# Shaping a Nanobody Interface on a Bacillus Transposase

The target is a transposase from Bacillus, or perhaps one domain of it. Its chosen surface poses a mixed chemical problem. Greasy and aromatic residues (L58, M62, Y66, W71, Y75) sit among acids (E59, D67, E69, D74, E78), with polar and basic residues nearby. A binder must cover the grease without leaving the charges badly matched.

Target sequence: MKNHTRNSKGQLLQTNKKWSHLKQKQSETVSNWLREAYIEKIKVHNRRVKPREHEDVLEKVMSKIYDREIWIPDYEVEKYYKGKINKWYNKHISLEEKNDKKEQI

The binder is a nanobody, a single antibody domain that makes contact largely through three loops, CDR1 to CDR3. Its residues are numbered sequentially along the chain shown, not by an antibody scheme.

Starting binder sequence: QVQLQESGGGLVQAGGSLRLSCAASAAIFSRYIMGWYRQAPGKERAAAAAADPGGHSRAADSVKGRFTISRDNAKNTVYLQMNSLKPEDTAVYYCAAHPPFSPLIDYWGQGTQVTVSS

Predicted complex (target, then binder):
């Protein structure tokens, strides 16, 4: 039996794999899917994403992860996503402000 | 009170097949990721296969192509079809359920022994 499903304290987890264990290509791919889905929600609604909309982003990306057979627990993906959304939002708002200023004459 | 009920274990010759069943309550089945875990003697319990309510399934590399997980939503039952069994597959097999995005397993079955003789 090769796969471990316990943490160091003996608790049973879905798997012992963490985000940091992903290969760089895999982590970049999943990160891009998350960012693209998140930014799309912001553009559609023109506001910060609400809790149900976060769920939509995560469900969409987890479907892609499963289809590509990327071994990462869904709770690790959520943890990464939640740690990134403020950076992605602030960058989007900053770009929108620059675009508004460019359109002024 | 038992929330997950496994059945279908037994003794089988190498190369044979078994089908495990796990019945769950409707509340667990409709919202939970259902999976099969196994624990060989002297080893840690490990994931073998999982199926979400939306119909996506995953199998561990060691059993991929040989084990198939399926769901029967009408019966609130998940199945593990095990083909081309090997002595290395000898283990206690556990049904388990967890909500999406939970790091811990909420429910375990009692386990069913699968023994594959060479």
């Amino acid at each position: 039996m090769k796969n471990h499903t316990r943490n160091s304290k003996g608790q049973l987890l879905q798997t012992n794999k963490k985000w940091s264990h992903l290969k760089q290509k895999q982590s970049e791919t999943v990160s891009n899917w998350l960012r693209e889905a998140y930014i799309e929600k912001i553009k559609v609604h023109n506001r910060r994403v609400k809790p149900r909309e976060h769920e939509d982003v995560l469900e969409k990306v987890m479907s892609k992860i499963y289809d590509r057979e990327i071994w990462i627990p869904d709770y690790e993906v959520e943890k990464y996503y939640k740690g990134k959304i403020n950076k992605w939002y602030n960058k989007h708002i900053s770009l929108e402000e620059k675009n508004d200023k460019k359109e002024q004459i | 009170q038992v929330q997950l009920q496994e059945s279908g274990g037994g003794l089988v010759q190498a190369g044979g097949s078994l089908r495990l069943s796990c019945a769950a309550s409707a509340a667990i089945f409709s919202r939970y990721i259902m999976g099969w875990y196994r624990q060989a003697p002297g080893k840690e319990r490990a994931a073998a296969a999982a199926a979400d309510p939306g119909g996506h399934s995953r199998a561990a590399d060691s059993v991929k192509g040989r084990f198939t997980i399926s769901r029967d939503n009408a019966k609130n039952t998940v199945y593990l079809q095990m083909n081309s069994l090997k002595p290395e597959d000898t283990a206690v097999y556990y049904c388990a359920a967890h909500p999406p995005f939970s790091p811990l397993i909420d429910y375990w079955g009692q386990g069913t022994q699968v023994t594959v003789s060479s």

In the starting model, binder R58 lay over target Y66 and W71, while binder F101 sat among target L58, M62, D74 and E78. Each variant below carried two substitutions and was compared with the reference, the best design so far. Every structure and every effect on binding was computed, not measured, and may be mistaken.

## 1. I33D + P103L

Binder I33, in CDR1, made slight contact with target Y66 and D74. Binder P103, in CDR3, lay against target Y75. The variant was predicted to bind much more weakly, so the reference stayed as it was. The model found no dependable placement, leaving no new contacts to read. D33 would bring a negative charge near target D74, and like charges repel, which may have contributed; the share due to P103L is unknown.

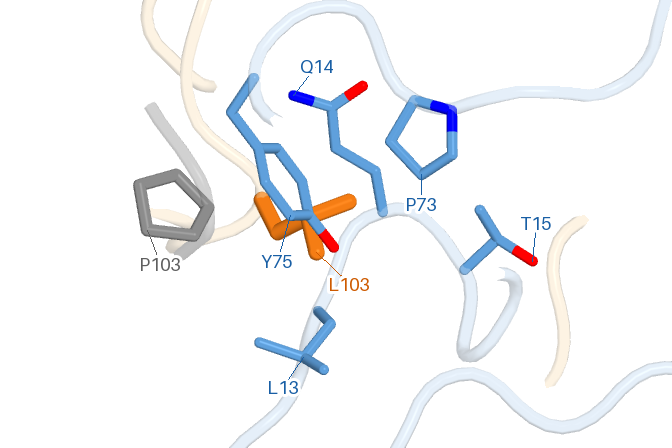
P103L (old side chain gray, new one orange) laid onto the earlier pose, near target L13, Q14, T15, P73 and Y75 (blue). Each close-up shows one of several predicted models, with close polar atoms joined by dashes; the text goes by what most predictions agree on, which may be fewer bonds.

## 2. R58V + P100D

Binder R58, in CDR2, covered target Y66 and W71, and P100, in CDR3, lightly touched target D74. Together these substitutions were predicted to be severely damaging, and neither was kept. Again the model gave no trustworthy placement. D100 would set another acid close to D74, a plausible source of repulsion, though R58V could equally have been at fault.

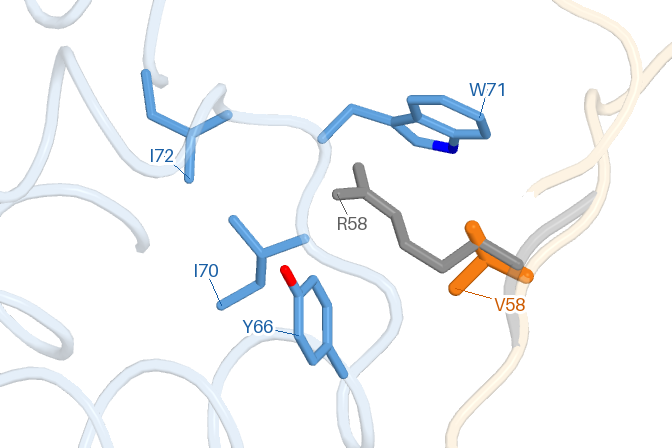
R58V laid onto the earlier pose, near target Y66, I70, W71 and I72.

## 3. S102P + L104D

Both positions are in CDR3. The backbone of binder S102 hydrogen-bonded to target Q14, and the side chain of L104 packed against target Q11 and L13. The variant was far less likely to bind, by the model, and the reference did not change. No reliable complex emerged. Proline stiffens a backbone, so P102 may have disturbed this loop, but the pair cannot separate that from the effect of D104.

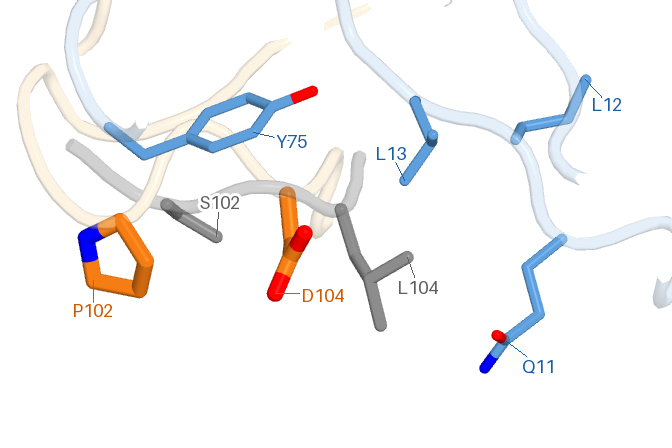
S102P and L104D laid onto the earlier pose, near target Q11, L12, L13 and Y75.

## 4. R58F + P100T

This variant returned to two earlier positions: binder R58, resting on target Y66 and W71, and P100, grazing target D74. The predicted effect was strongly negative, and the reference was retained. With no settled placement, the contacts could not explain why. An aromatic F58 might seem a natural partner for Y66 and W71, but that expectation found no support here.

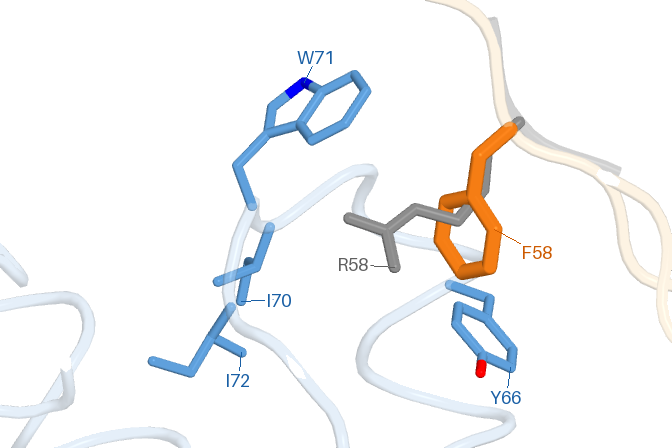
R58F laid onto the earlier pose, near target Y66, I70, W71 and I72.

## 5. R58M + H98R

Binder R58 still covered target Y66 and W71, while H98, in CDR3, packed on target Q14 and hydrogen-bonded to it. The variant was predicted to bind much more tightly, and both substitutions were carried forward. M58 packed on target Y66, E69, I70 and W71. R98 formed a salt bridge with target D74 and lay on Y75. The binder shifted, losing the hydrogen bonds from H56 to target S63 and from the S102 backbone to Q14. Pairing opposite charges at D74 probably helped, though M58 may deserve part of the credit.

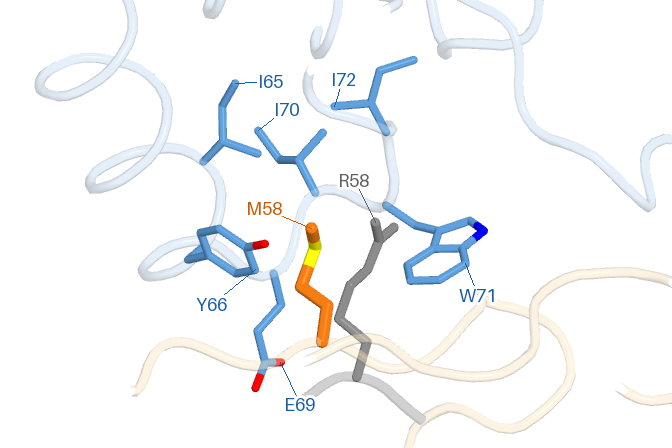
R58M beside target I65, Y66, E69, I70, W71 and I72.

## 6. F29L + L104E

In the new reference, neither binder F29, in CDR1, nor L104, in CDR3, held a steady contact with the target. The pair was expected to enhance affinity, and both changes joined the reference. E104 now packed on target N7 and L13, whereas L29 still touched nothing steadily. A polar side chain may suit the neighborhood of N7, but F29L was not tested alone.

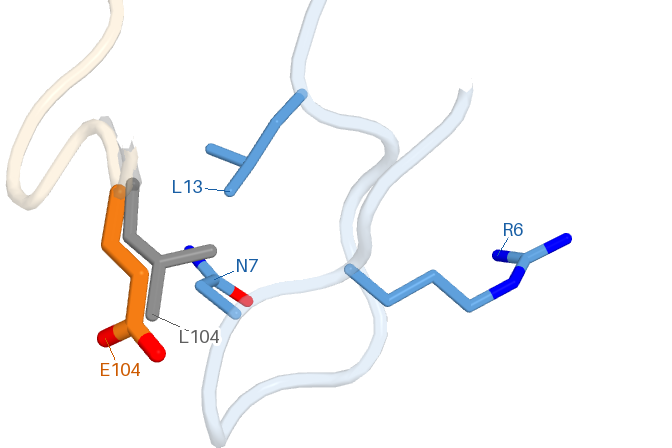
L104E, with the old binder laid onto the new pose, near target R6, N7 and L13.

## 7. D52Y + F101L

Binder D52, in CDR2, packed on target Y66. Binder F101 filled a space among target L58, M62, D74 and E78, and its backbone hydrogen-bonded to D74. This variant was predicted to bind more weakly, so neither substitution was kept. Y52 held on to Y66. L101 kept the backbone bond but lost M62. M58 gained target E69 and I70, while binder Y37 and E44 lost target Q14 and H4. Leucine is smaller than phenylalanine and probably filled the space less well.

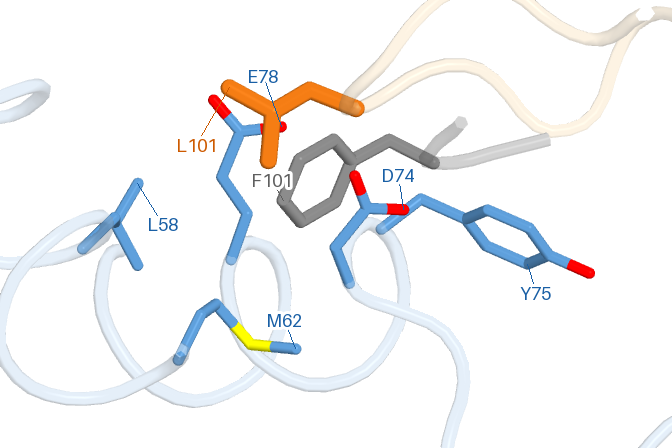
F101L beside target L58, M62, D74, Y75 and E78.

## 8. D52Y + I105V

D52Y was tried again, now beside I105V in CDR3; binder I105 had only brushed target L13. The combination was predicted to be tolerated, with about the same binding, and the reference stood. Y52 packed on target Y66 as D52 had, and V105 made no steady contact. The pose shifted, with the same gains at M58 and losses at Y37 and E44 as in the previous variant. Since D52Y was neutral in this company, F101L looks the likelier cause of the earlier loss, though this is not proof.

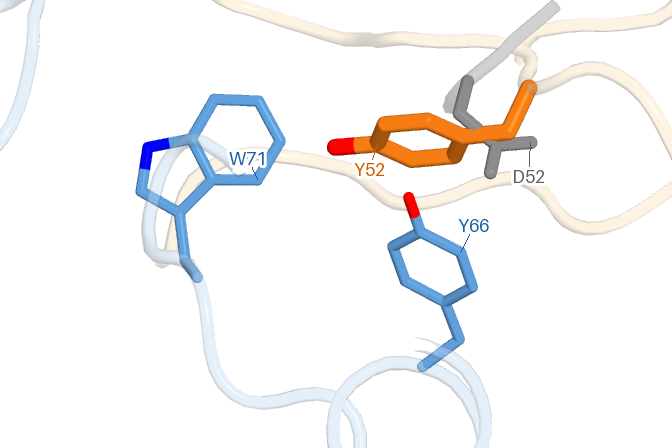
D52Y beside target Y66 and W71.

## 9. M58I + E104P

In the reference, binder M58 packed on target Y66 and W71, and E104 on target N7 and L13. The predicted effect was neutral, and the substitutions were not adopted. I58 packed on target Y66, E69, I70 and W71, while P104 lost its steady contacts and E44 let go of H4. Isoleucine is also a greasy, non-aromatic side chain, which may be why it could stand in for methionine.

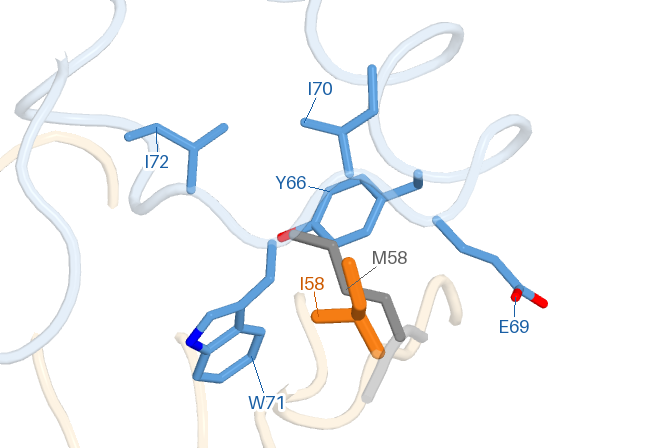
M58I beside target Y66, E69, I70, W71 and I72.

## 10. S57A + S102A

Binder S57, in CDR2, only brushed target Y66, and S102, in CDR3, only brushed target Y75. Binding was expected to be essentially unchanged, so the reference remained. A57 and A102 kept the same light contacts. Serine and alanine are both small, and neither hydroxyl appeared to be doing much work.

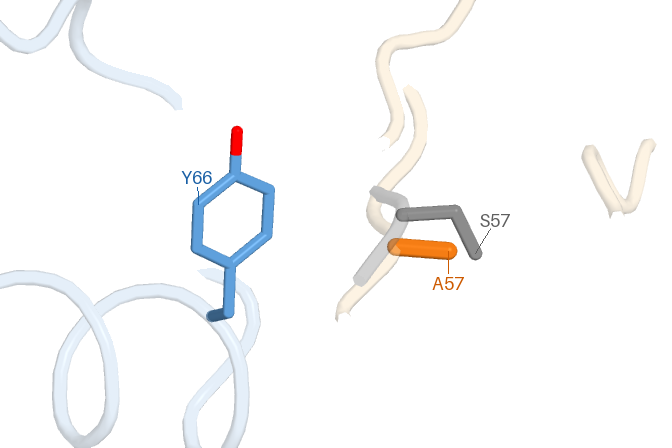
S57A beside target Y66.

## 11. A50I + M58I

Binder A50, in CDR2, packed on target W71, next to M58 on Y66 and W71. By the model, this variant was about as likely to bind as the reference, which was left alone. I50 still packed on W71, and I58 again reached Y66, E69, I70 and W71. Binder A46 gained target T15, while Y37 lost Q14 and E44 lost H4. Those gains and losses may have roughly cancelled.

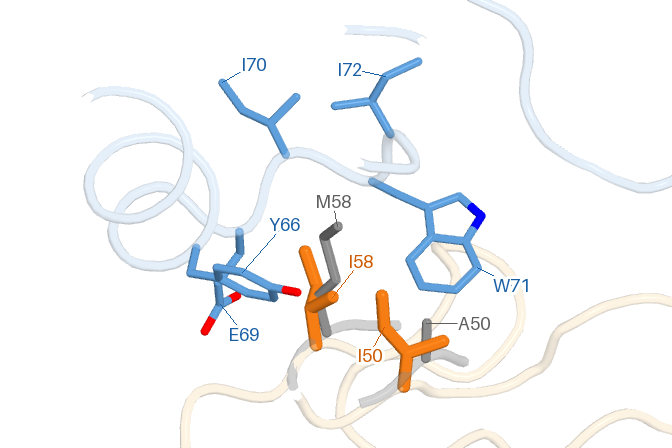
A50I and M58I beside target Y66, E69, I70, W71 and I72.

## 12. R98S + P103A

Binder R98 held its salt bridge with target D74 and packed on target Y75, which P103 also touched. The variant was predicted to bind more weakly, and the reference was unchanged. S98 made no steady contact, A103 stayed on Y75, and E44 lost H4. Serine carries no charge to pair with D74, a probable reason for the loss, though P103A may have added to it.

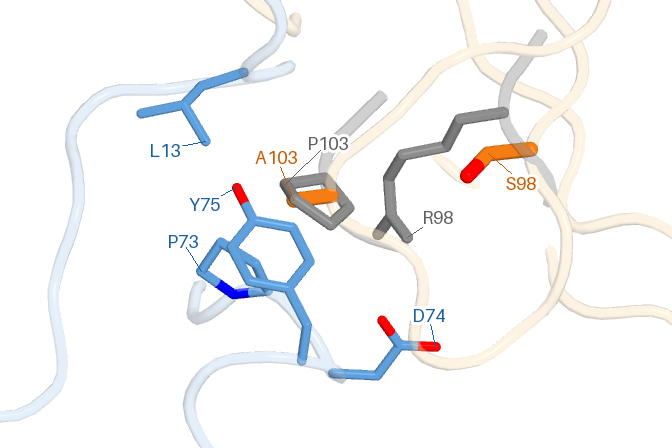
R98S and P103A beside target L13, P73, D74 and Y75.

## 13. M58Y + F101Y

Two central contacts changed at once: binder M58, on target Y66 and W71, and F101, among target L58, M62, D74 and E78. The outcome was predicted to be severely damaging, so both original residues stayed. No dependable placement was found. Y101 would add a polar hydroxyl to a side chain packed partly among greasy residues, which may have been unwelcome, but M58Y could also be responsible.

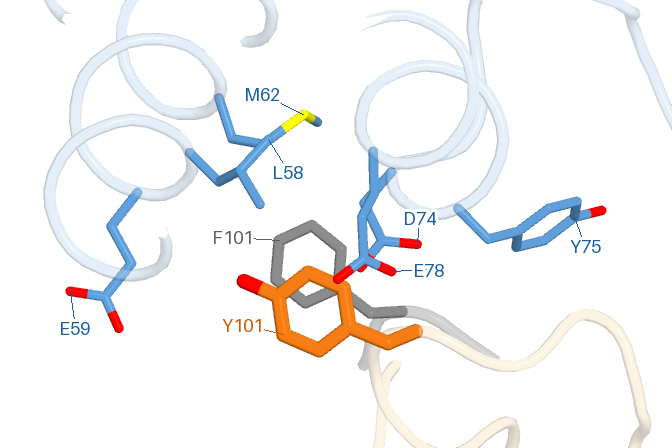
F101Y laid onto the earlier pose, near target L58, E59, M62, D74, Y75 and E78.

## 14. H56Y + R98L

Binder H56, in CDR2, packed on target Y66, while R98 paired with target D74 and lay on Y75. The variant was expected to reduce affinity greatly, and nothing was carried forward. The model offered no settled complex. L98, like S98 before it, could not supply the positive charge that D74 had been paired with; how much H56Y mattered is unclear.

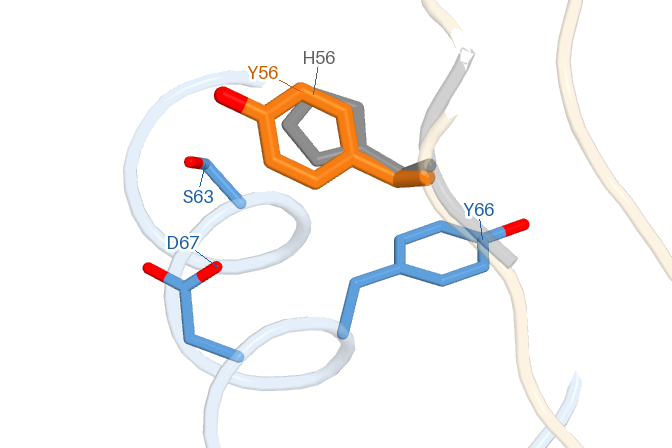
H56Y laid onto the earlier pose, near target S63, Y66 and D67.

## 15. Y32N + M58F

Binder Y32, in CDR1, had no steady target contact; M58 packed on target Y66 and W71. Predicted binding fell sharply, and the reference kept both residues. F58 still packed on Y66 and W71, and N32 touched nothing steadily. The pose shifted, with E44 losing H4 and D52 losing Y66. These modest losses do not fully explain so large a drop.

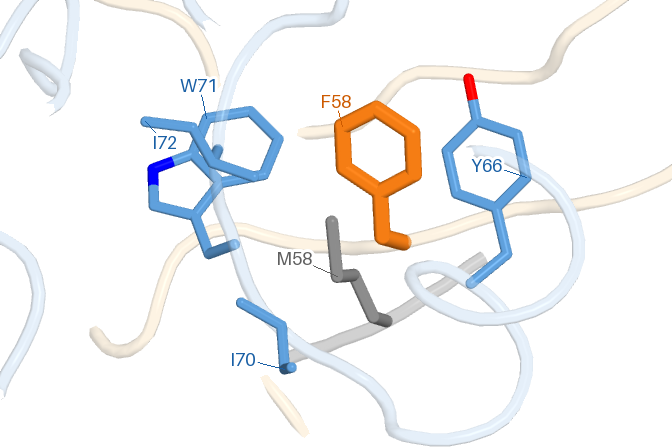
M58F beside target Y66, I70, W71 and I72.

## 16. I33V + H56R

Binder I33 brushed target D74, and H56 packed on target Y66. The variant was predicted to be advantageous, and both substitutions entered the reference. R56 stayed on Y66 and added a salt bridge with target D67. V33 kept the light touch on D74, while E44 lost H4. Arginine's positive charge beside an acid is the likely benefit, although I33V was not isolated.

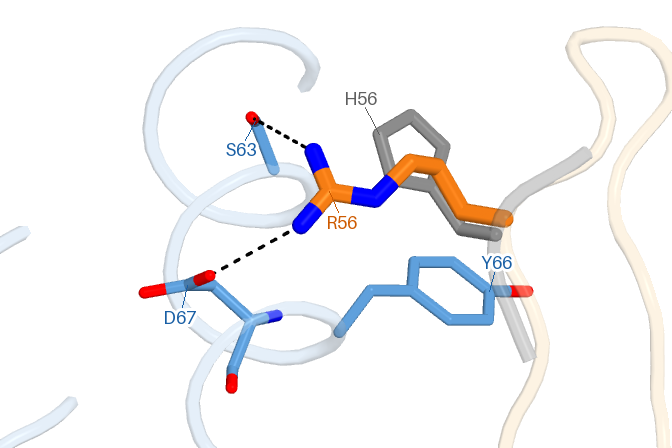
H56R beside target S63, Y66 and D67.

## 17. F101A + E104D

Binder F101 still packed on target L58, M62, D74 and E78, with its backbone bonded to D74. E104 no longer had a steady contact in this reference. The variant was predicted to bind much more weakly and was set aside. A101 kept only the backbone hydrogen bond, D104 touched nothing steadily, and R56 lost its salt bridge with D67. Alanine is far too small to replace the packing of phenylalanine, which probably accounts for much of the loss.

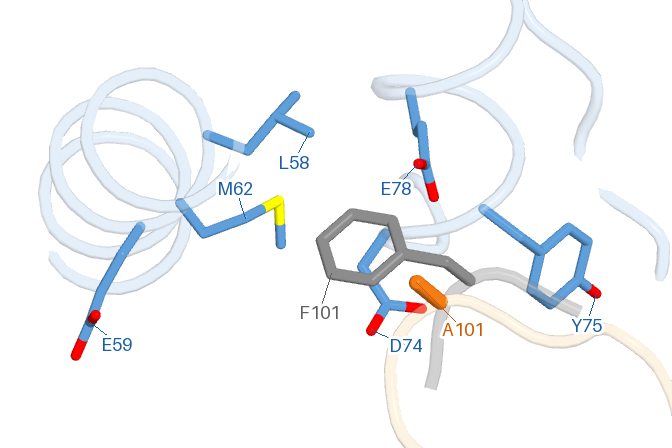
F101A beside target L58, E59, M62, D74, Y75 and E78.

## 18. V33K + A59W

Binder V33 brushed target D74, and A59, in CDR2, brushed target W71. The predicted effect was strongly negative, so neither substitution was kept. Yet K33 packed on D74, formed a salt bridge with it and hydrogen-bonded to Y66. W59 still only brushed W71. Binder D61 lost its salt bridge with target K17, and K64 exchanged a hydrogen bond to the backbone of target E69 for a salt bridge with that residue. The contacts do not explain the drop; the much bulkier W59 may have been costly.

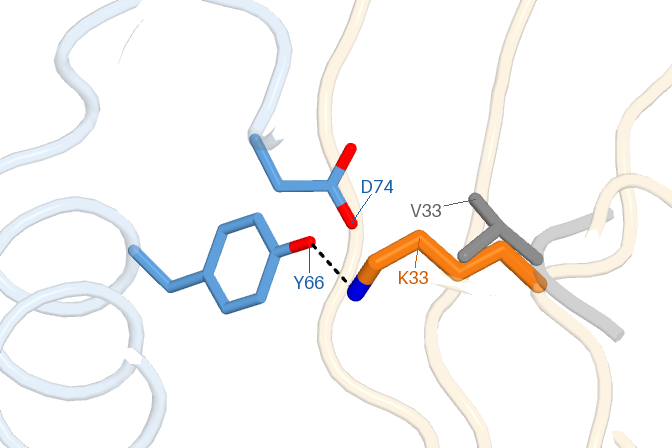
V33K beside target Y66 and D74.

## 19. P103D + I105V

Binder P103 packed on target Y75, and I105 had no steady contact. Predicted binding was about level with the reference, which was not replaced. D103 still packed on Y75, and V105 remained without a steady contact. R56 gained target S63 but lost its salt bridge with D67. That exchange may have left little net change.

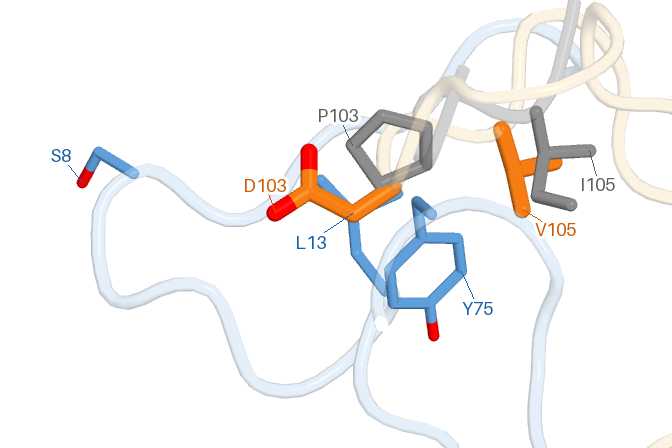
P103D and I105V beside target S8, L13 and Y75.

## The best design

The reference from variant 16 was the overall best. It combined F29L, I33V, H56R, R58M, H98R and L104E, and was predicted to bind much more tightly than the starting binder.

Best binder sequence: QVQLQESGGGLVQAGGSLRLSCAASAAILSRYVMGWYRQAPGKERAAAAAADPGGRSMAADSVKGRFTISRDNAKNTVYLQMNSLKPEDTAVYYCAARPPFSPEIDYWGQGTQVTVSS

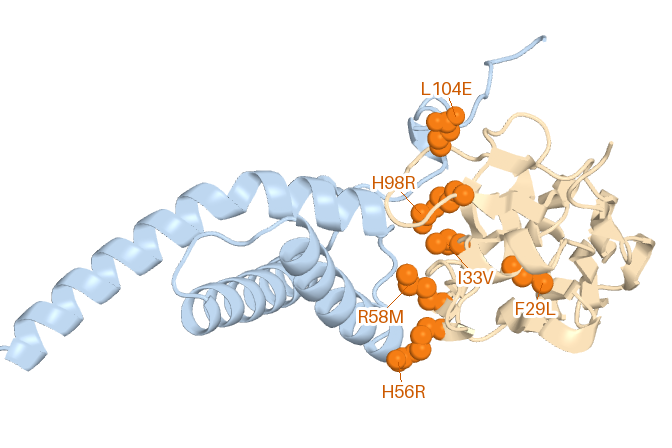
The whole final complex, with the target pale blue, the binder pale orange and the changed side chains as orange spheres.

## What this target wants from a binder

The predictions favor a greasy center flanked by positive charges. At binder position 101, phenylalanine packed among target L58, M62, D74 and E78; leucine, tyrosine and alanine all appeared in weaker variants, though never alone. At position 58, a greasy, non-aromatic side chain suited target Y66 and W71. Methionine arrived with a large predicted gain and isoleucine was tolerated twice, while phenylalanine, tyrosine and valine appeared only in losing pairs.

Arginine is favored at positions 98 and 56, where it can pair with target D74 and D67. The case is stronger at 98, where both serine and leucine accompanied losses. Charge alone is not enough, however: K33 also paired with D74, in a variant that fared badly.

Small residues at positions 46, 47, 50 and 60 lay against target T15 or W71, and A50I was tolerated. Position 103 seemed forgiving, since aspartate there cost little beside I105V. Position 104 is less certain: glutamate came with a gain and proline was tolerated, but aspartate appeared only in losing pairs.

The predictions advise against trimming F101, removing the charge of R98, or placing an acid at position 33 or 100, near D74. Because the substitutions came in pairs, each of these lessons would be worth testing one change at a time.